User: How can a small helical binder grip a surface where aromatic rings, methionines and a proline lie among charges of both signs? The target is an Imm52 family immunity protein from Pseudomonas agarici.

Target: MITIQIDVEIPMSALSPEEGYARIDKIIKKMATVHPSFSDWFGGLNNADDKFVSFRQRKSFIERLKLSIDKGYEHEGVTVRATTDGDVDGPEKEGCATIWISPTSGFLRIDIWHPLEAFGPEETTRICKEILCMVVKIEHASFAYVDVIARIKNHKSPKTFKRIFATFPHRKCLGWMAFVPKIVTAEQLPLAAELINIPKKGTIIVAVNDPFDLTNMAHIRRTNEIEMDMVDLDLLPLTDPSFL

Starting minibinder: EEEELQKEIMEYYVKRVAKHKNSDDIVQLLRFYLKNNNDDKLKILLFIVEEEMPDDEELKKFVKEIKEILEKRR

This is the structural model for those sequences.
Amino acid sequence: MITIQIDVEIPMSALSPEEGYARIDKIIKKMATVHPSFSDWFGGLNNADDKFVSFRQRKSFIERLKLSIDKGYEHEGVTVRATTDGDVDGPEKEGCATIWISPTSGFLRIDIWHPLEAFGPEETTRICKEILCMVVKIEHASFAYVDVIARIKNHKSPKTFKRIFATFPHRKCLGWMAFVPKIVTAEQLPLAAELINIPKKGTIIVAVNDPFDLTNMAHIRRTNEIEMDMVDLDLLPLTDPSFL
Amino acid sequence: EEEELQKEIMEYYVKRVAKHKNSDDIVQLLRFYLKNNNDDKLKILLFIVEEEMPDDEELKKFVKEIKEILEKRR
Repeated sequence: MITIQIDVEIPMSALSPEEGYARIDKIIKKMATVHPSFSDWFGGLNNADDKFVSFRQRKSFIERLKLSIDKGYEHEGVTVRATTDGDVDGPEKEGCATIWISPTSGFLRIDIWHPLEAFGPEETTRICKEILCMVVKIEHASFAYVDVIARIKNHKSPKTFKRIFATFPHRKCLGWMAFVPKIVTAEQLPLAAELINIPKKGTIIVAVNDPFDLTNMAHIRRTNEIEMDMVDLDLLPLTDPSFL
Repeated sequence: EEEELQKEIMEYYVKRVAKHKNSDDIVQLLRFYLKNNNDDKLKILLFIVEEEMPDDEELKKFVKEIKEILEKRR
């Protein structure tokens, strides 16, 4: 069983509760077009005793956002979280999605839980590509990538490509696929399984056209080789500027 | 198995950097492992760098500094 994790870097900004609602509403509406499982969303859990509020209940949801202020070091504004799994108890249901946007911290994350069990490998790959394409069209992303969270035998904690296998642990990584805000050609990255041009935005680089498998060394080696080409093209930013 | 793959990738990467004569990214990676106290990977990377890039004077100074830090940690 795996979880897909889509991480997107966005510009830092402070949003009011109304602005936060409107921003995630835009993403949620597009998520529904990707697959019917992404149609109904819930959130507003700020305290242990809270119950979910349906995203369709705009007034109630915004009232919950007023309690969800992210007081970062230099920015203050709402953080918005939503899920397609309206049950707060138990493990995440197969094929559910969660979204977390923190404009003050400059990130957006979409997780899809147990997608192989819910959709199969072909639909999982389509869904992942379509969500990444949609998000980078909507948001002003400086980088985005897709990782896989898996429990590997003989490891006590879940593993990701970034933590275990990234070629450059001090840089952003490709993972399964990534978005870069540059035009990239097949001649520049000949080992990529696919390059998807996003007009006026950049390029999505797909390492393999199957669900990314952290136990498949062919997937890992291919991704590492592409990352070496990417760093030569200056496509993998440092994660911490102090490494300069 | 994972450790062997990681060593192989480090070796490939250092050989590639040596061919392109761009040591800056190696310095950044060494700083990463040092900052995160990953002495095992740091030692492996130092060994490979010394074999593959023996003539880079700026890198040699940095490698020497890191080796001194590692000796103090023993």

Reply: It has to cover the greasy patches while giving nearby polar groups partners. The structures and outcomes here are all predictions, untested by experiment. Binder helix 1 lies against target I164, F165 and the helix bearing R221 to D232. Helix 2 meets the target's P169 to R171 loop and the tail around F243. Residues numbered above 74 are always the target's, and the others we name are the binder's.

User: E2 hydrogen-bonds to H155 and touches I164 and F165, while F32 rests against P169, H170 and F243. Would a design with E2D and F32Y be preferred over the start?

Reply: No, the start is predicted to bind better. The variant cannot be placed reliably. Aspartate may be too short to reach H155, but neither mutation is isolated.

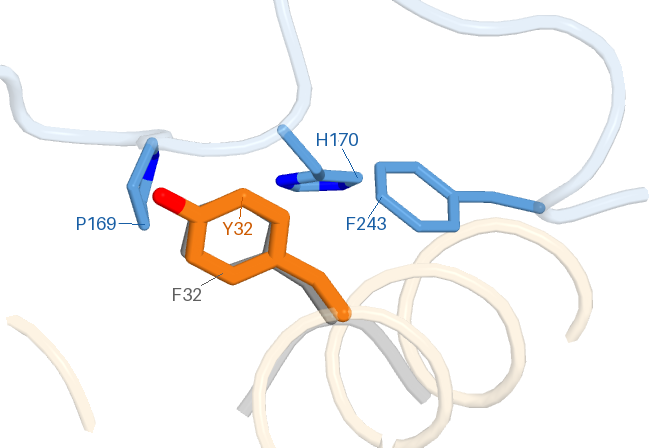
F32Y beside target P169, H170 and F243, with the old side chain gray, the new one orange and target residues blue. These views use one predicted model apiece and draw its polar contacts as dashes; the text goes by what most predictions agree on, which may be fewer bonds.

User: L29 shares P169 and H170 with F32. Up, down or flat: binding after E2M, L29F and F32L?

Reply: Down, in the prediction, with no dependable binding geometry. Reshaping two neighbors together may spoil their fit around the loop.

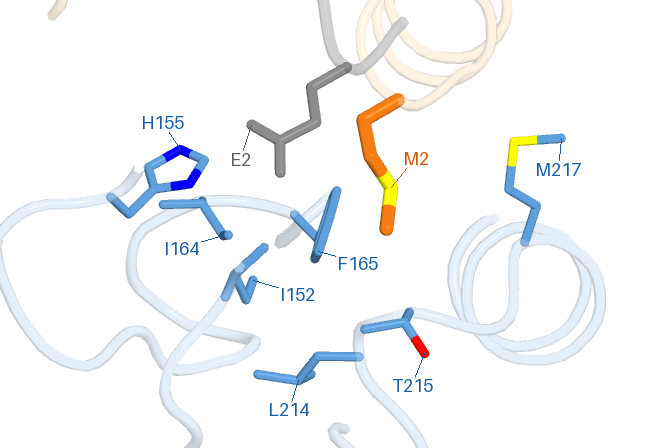
E2M near target H155, I164, F165 and M217.

User: E8 forms a salt bridge with R221. Should I prioritize E2K, E8D and L29N?

Reply: No, predicted binding falls. The new contacts are uncertain, though polar asparagine is plausibly a poorer cover for P169 than leucine.

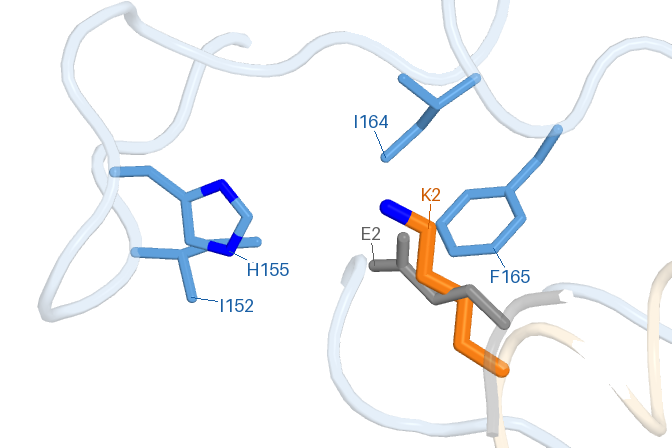
E2K near target I152, H155, I164 and F165.

User: R16 lies against M228 and pairs with D229 and D232, and Y33 touches P169. Label R16I, F32Q and Y33V as gain, loss or neutral.

Reply: A predicted loss, with the binder's placement unresolved. Removing a positive charge and two rings could weaken the hold of both helices.

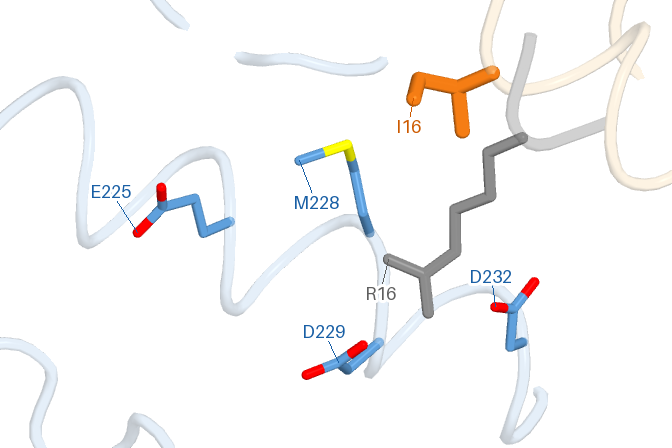
R16I with target E225, M228, D229 and D232.

User: L5 touches F165, and I9 touches N224. Gain, loss or no change from L5W and I9Y?

Reply: A computed loss. No trustworthy arrangement emerges, but two large rings a helical turn apart may crowd the interface.

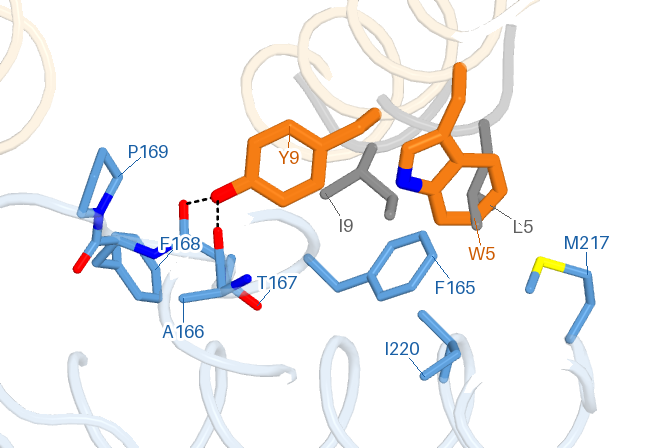
L5W and I9Y near target F165, T167, F168, M217 and I220.

User: R31 hydrogen-bonds to the L244 backbone. R16M with R31M: good idea or bad idea for binding?

Reply: Bad idea; expected affinity drops, and the contacts are unclear. Methionine offers a long, flexible chain, but cannot replace arginine's salt bridges or donate its hydrogen bonds, which may be the cost.

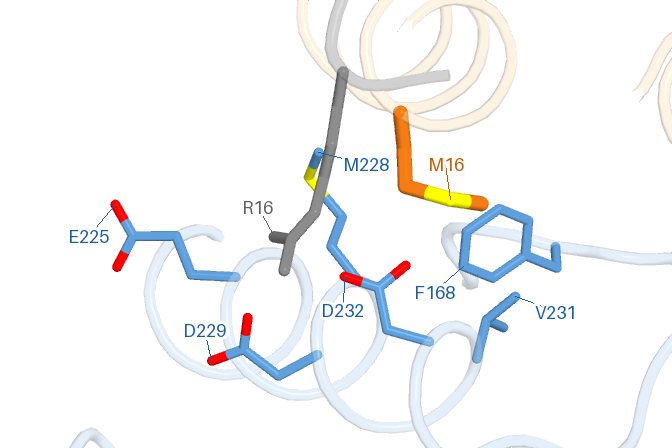
R16M with target M228, D229, V231 and D232.

User: Back to the leucines touching F165 and the P169 loop: would L5N with L29F be preferred?

Reply: No, the start has better predicted binding. Without a reliable structure, lost hydrophobic surface at 5 and crowding at 29 are only possibilities.

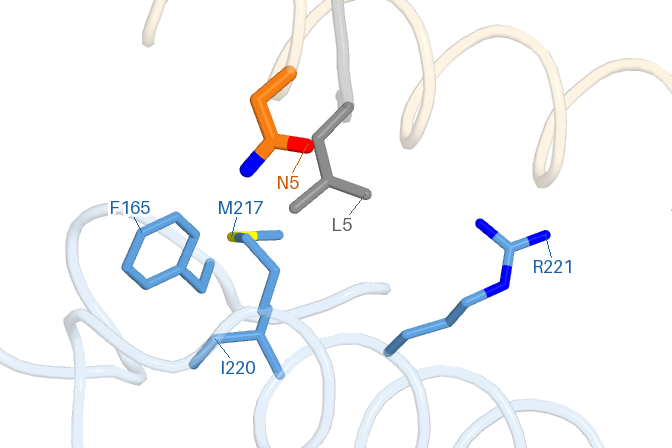
L5N near target F165, M217, I220 and R221.

User: Q6 hydrogen-bonds to the I164 backbone, and E8 pairs with R221. Up, down or flat after Q6S and E8K?

Reply: Down, as modelled, so the start remains the running best. The geometry is unsettled, but serine may fall short of the backbone and lysine may repel R221.

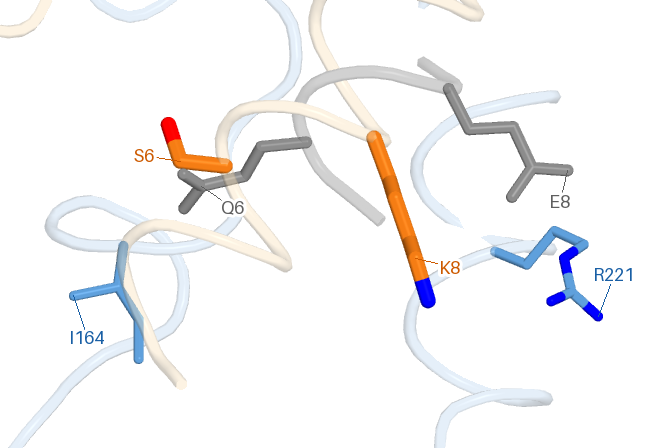
Q6S and E8K with target I164 and R221.

User: F32 contacts P169, H170 and F243, whereas N37, in a binder loop, has no lasting target contact. Should I prioritize F32Y with N37R?

Reply: Yes, predicted binding rises, and this becomes the running best. Y32 keeps the same partners, and R37 finds no steady one. I9 and Y13 gain contact with M228, while L5 leaves F165. Better coverage of that methionine may help, but F32Y also appeared in a losing design, so it cannot take sole credit.

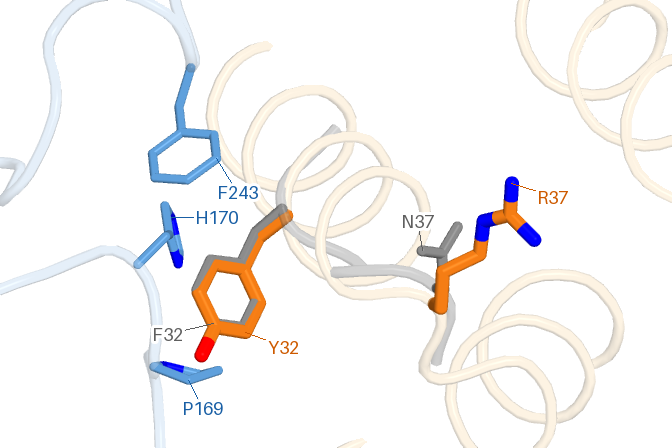
F32Y and N37R, shown with target P169, H170 and F243.

User: In that design, Q6 bonds to the I164 backbone, and Q28 hydrogen-bonds to R171 while touching L238, F243 and L244. Label Q6N with Q28R as gain, loss or neutral.

Reply: A large predicted gain, and both mutations carry forward. N6 preserves the backbone bond. R28 lies along L238 and F243 and hydrogen-bonds to the F243 backbone. D25 also settles against H170, while I9 loses M228. Securing the target's tail may outweigh placing R28 near the like-charged R171, though N6 could contribute too.

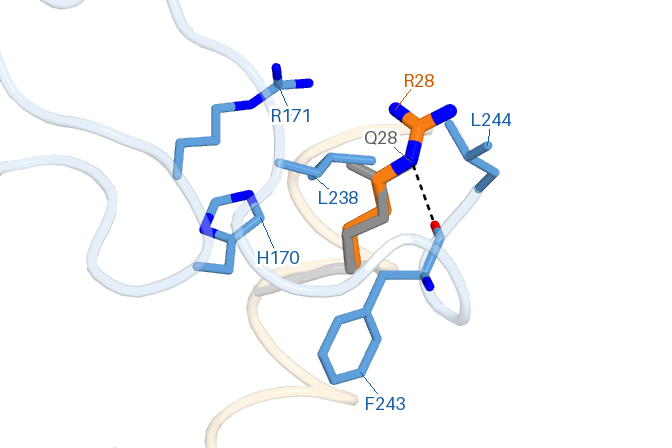
Q28R among target H170, R171, L238, F243 and L244.

User: L5 now sits against M217, I220 and R221, I9 against N224, and Y13 against F168 and M228. Gain, loss or no change from L5Y, I9V and Y13F?

Reply: A large predicted loss. Y5 adds contact with F165 and hydrogen bonds to N224 and the I220 backbone. However, V9 trades N224 for T167, and F13 trades M228 for T167. R28 loses its bond to F243, while R31 gains one to the L244 backbone. Positions 9 and 13 slipping off the target helix may cost more than Y5 adds.

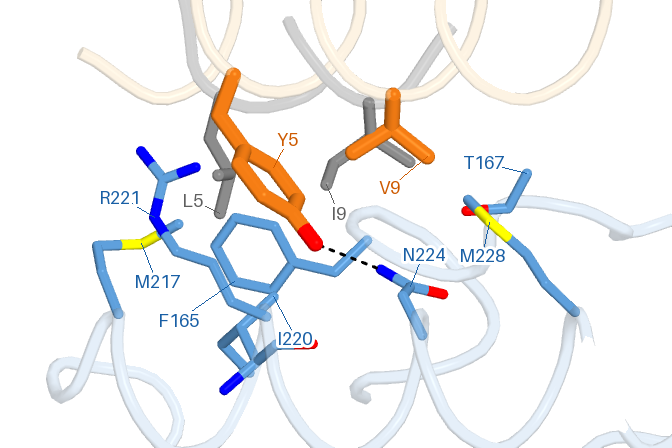
L5Y and I9V near target F165, T167, I220 and N224.

User: Y13 touches F168 and M228, while L42, in helix 3, makes no consistent target contact. Y13F with L42A: good idea or bad idea?

Reply: Bad idea; modelled binding drops. F13 keeps both partners, but D25 loses its packing against H170 and R28 its bond to F243. Those changes may matter, though the contacts don't explain how either mutation would cause them.

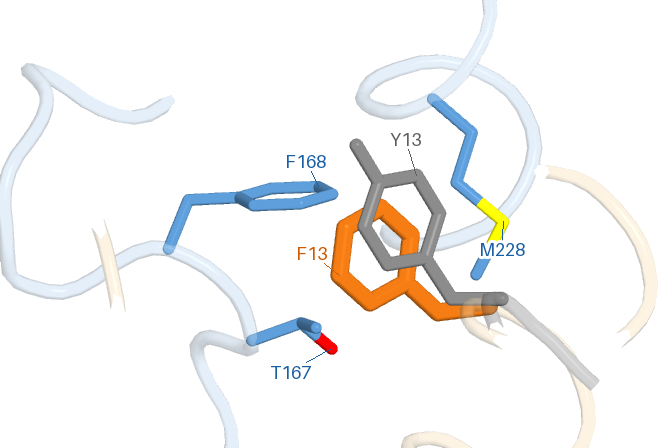
Y13F with target T167, F168 and M228.

User: R31 only grazes F243 in the running best. Would L5F, Y13F and R31K together be preferred?

Reply: No, predicted binding is about the same, so the running best stays. F5 adds F165, F13 adds T167, and K31 rests on F243 and bonds to the L244 backbone. I9 picks up T167 and R221, and D25 picks up V231, but R28 again loses its backbone bond. The gains and losses may cancel.

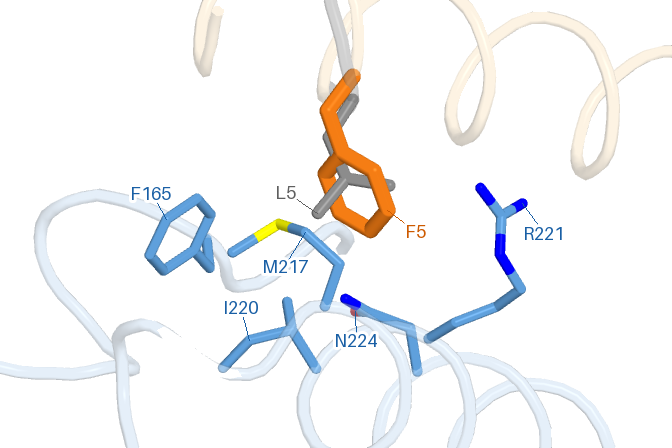
L5F among target F165, M217, I220, R221 and N224.

User: D25 touches and hydrogen-bonds to H170 and forms a salt bridge with R171. Y32 covers P169, H170 and F243. Up, down or flat after D25L and Y32E?

Reply: Far down, by prediction, with no credible docked structure. The likely trouble is mismatched chemistry: a hydrocarbon where the loop offers a charge, and a charge where it offers rings.

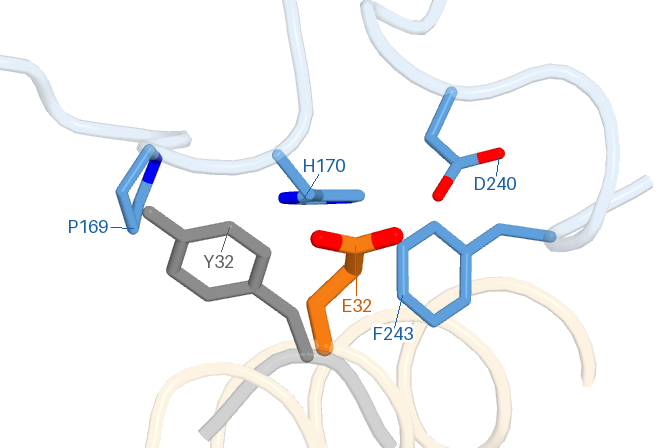
Y32E overlaid on the earlier design's pose, with target P169, H170, D240 and F243.

User: L5 still meets M217, I220 and R221, D25 holds H170 and R171, and L42 has no steady target partner. Should I prioritize L5Y, D25E and L42A?

Reply: Yes, predicted binding rises sharply, making this the running best. Y5 nestles against F165, M217 and I220 and hydrogen-bonds to N224 and the R221 backbone. E25 keeps the hydrogen bond and salt bridge while reaching F168 and V231. A42 still lacks a partner. Elsewhere, E2 gains contact with I164, I9 with R221 and Y12 with E225, while E8 loses its salt bridge and R28 leaves L238.

Tyrosine's ring and hydroxyl and glutamate's longer reach plausibly help. Yet L5Y and L42A both appeared in losing designs, and D25E is never tried alone, so the credit belongs to the combination.

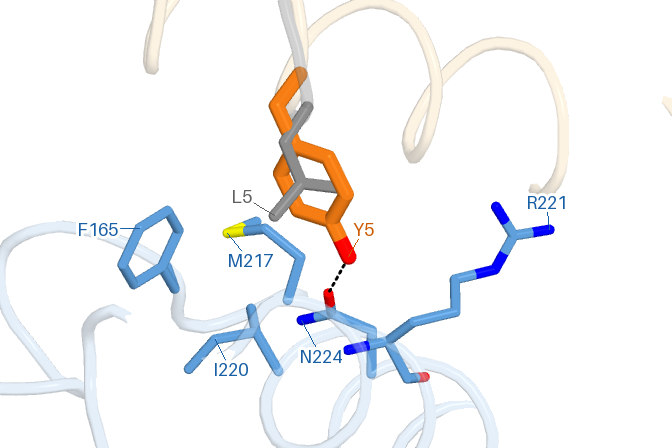
L5Y among target F165, M217, I220, R221 and N224.

User: Which design is best overall?

Reply: The one carrying L5Y, Q6N, D25E, Q28R, F32Y, N37R and L42A. It is predicted to bind far better than the start, with a confidently modelled interface.

Final sequence: EEEEYNKEIMEYYVKRVAKHKNSDEIVRLLRYYLKNRNDDKAKILLFIVEEEMPDDEELKKFVKEIKEILEKRR

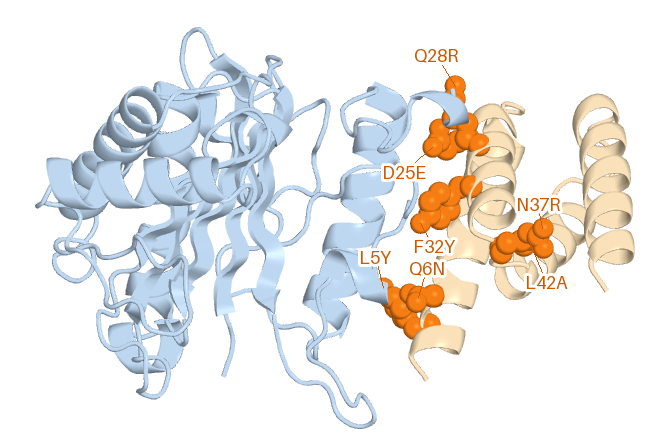
The final complex, with the target pale blue, the binder pale orange and side chains that differ from the start as orange spheres.

User: What does this target want from a binder?

Reply: On helix 1, the predictions favor tyrosine at 5 for both packing and hydrogen bonding, and an amide at 6 for the I164 backbone. They also favor keeping I9, Y12 and Y13 along the target helix, and arginine at 16 facing D229 and D232.

On helix 2, they favor glutamate at 25 for H170 and R171, and arginine at 28 for the F243 backbone. L29, Y32 and Y33 cover P169, while K35 pairs with D240.

They disfavor designs that strip the charge from 16 or 25, replace the ring at 32, swap out L29, or put large rings at both 5 and 9. No design with Y13F improves, either. Because these mutations come in groups, each preference is an inference, and extra contacts alone do not ensure better predicted binding.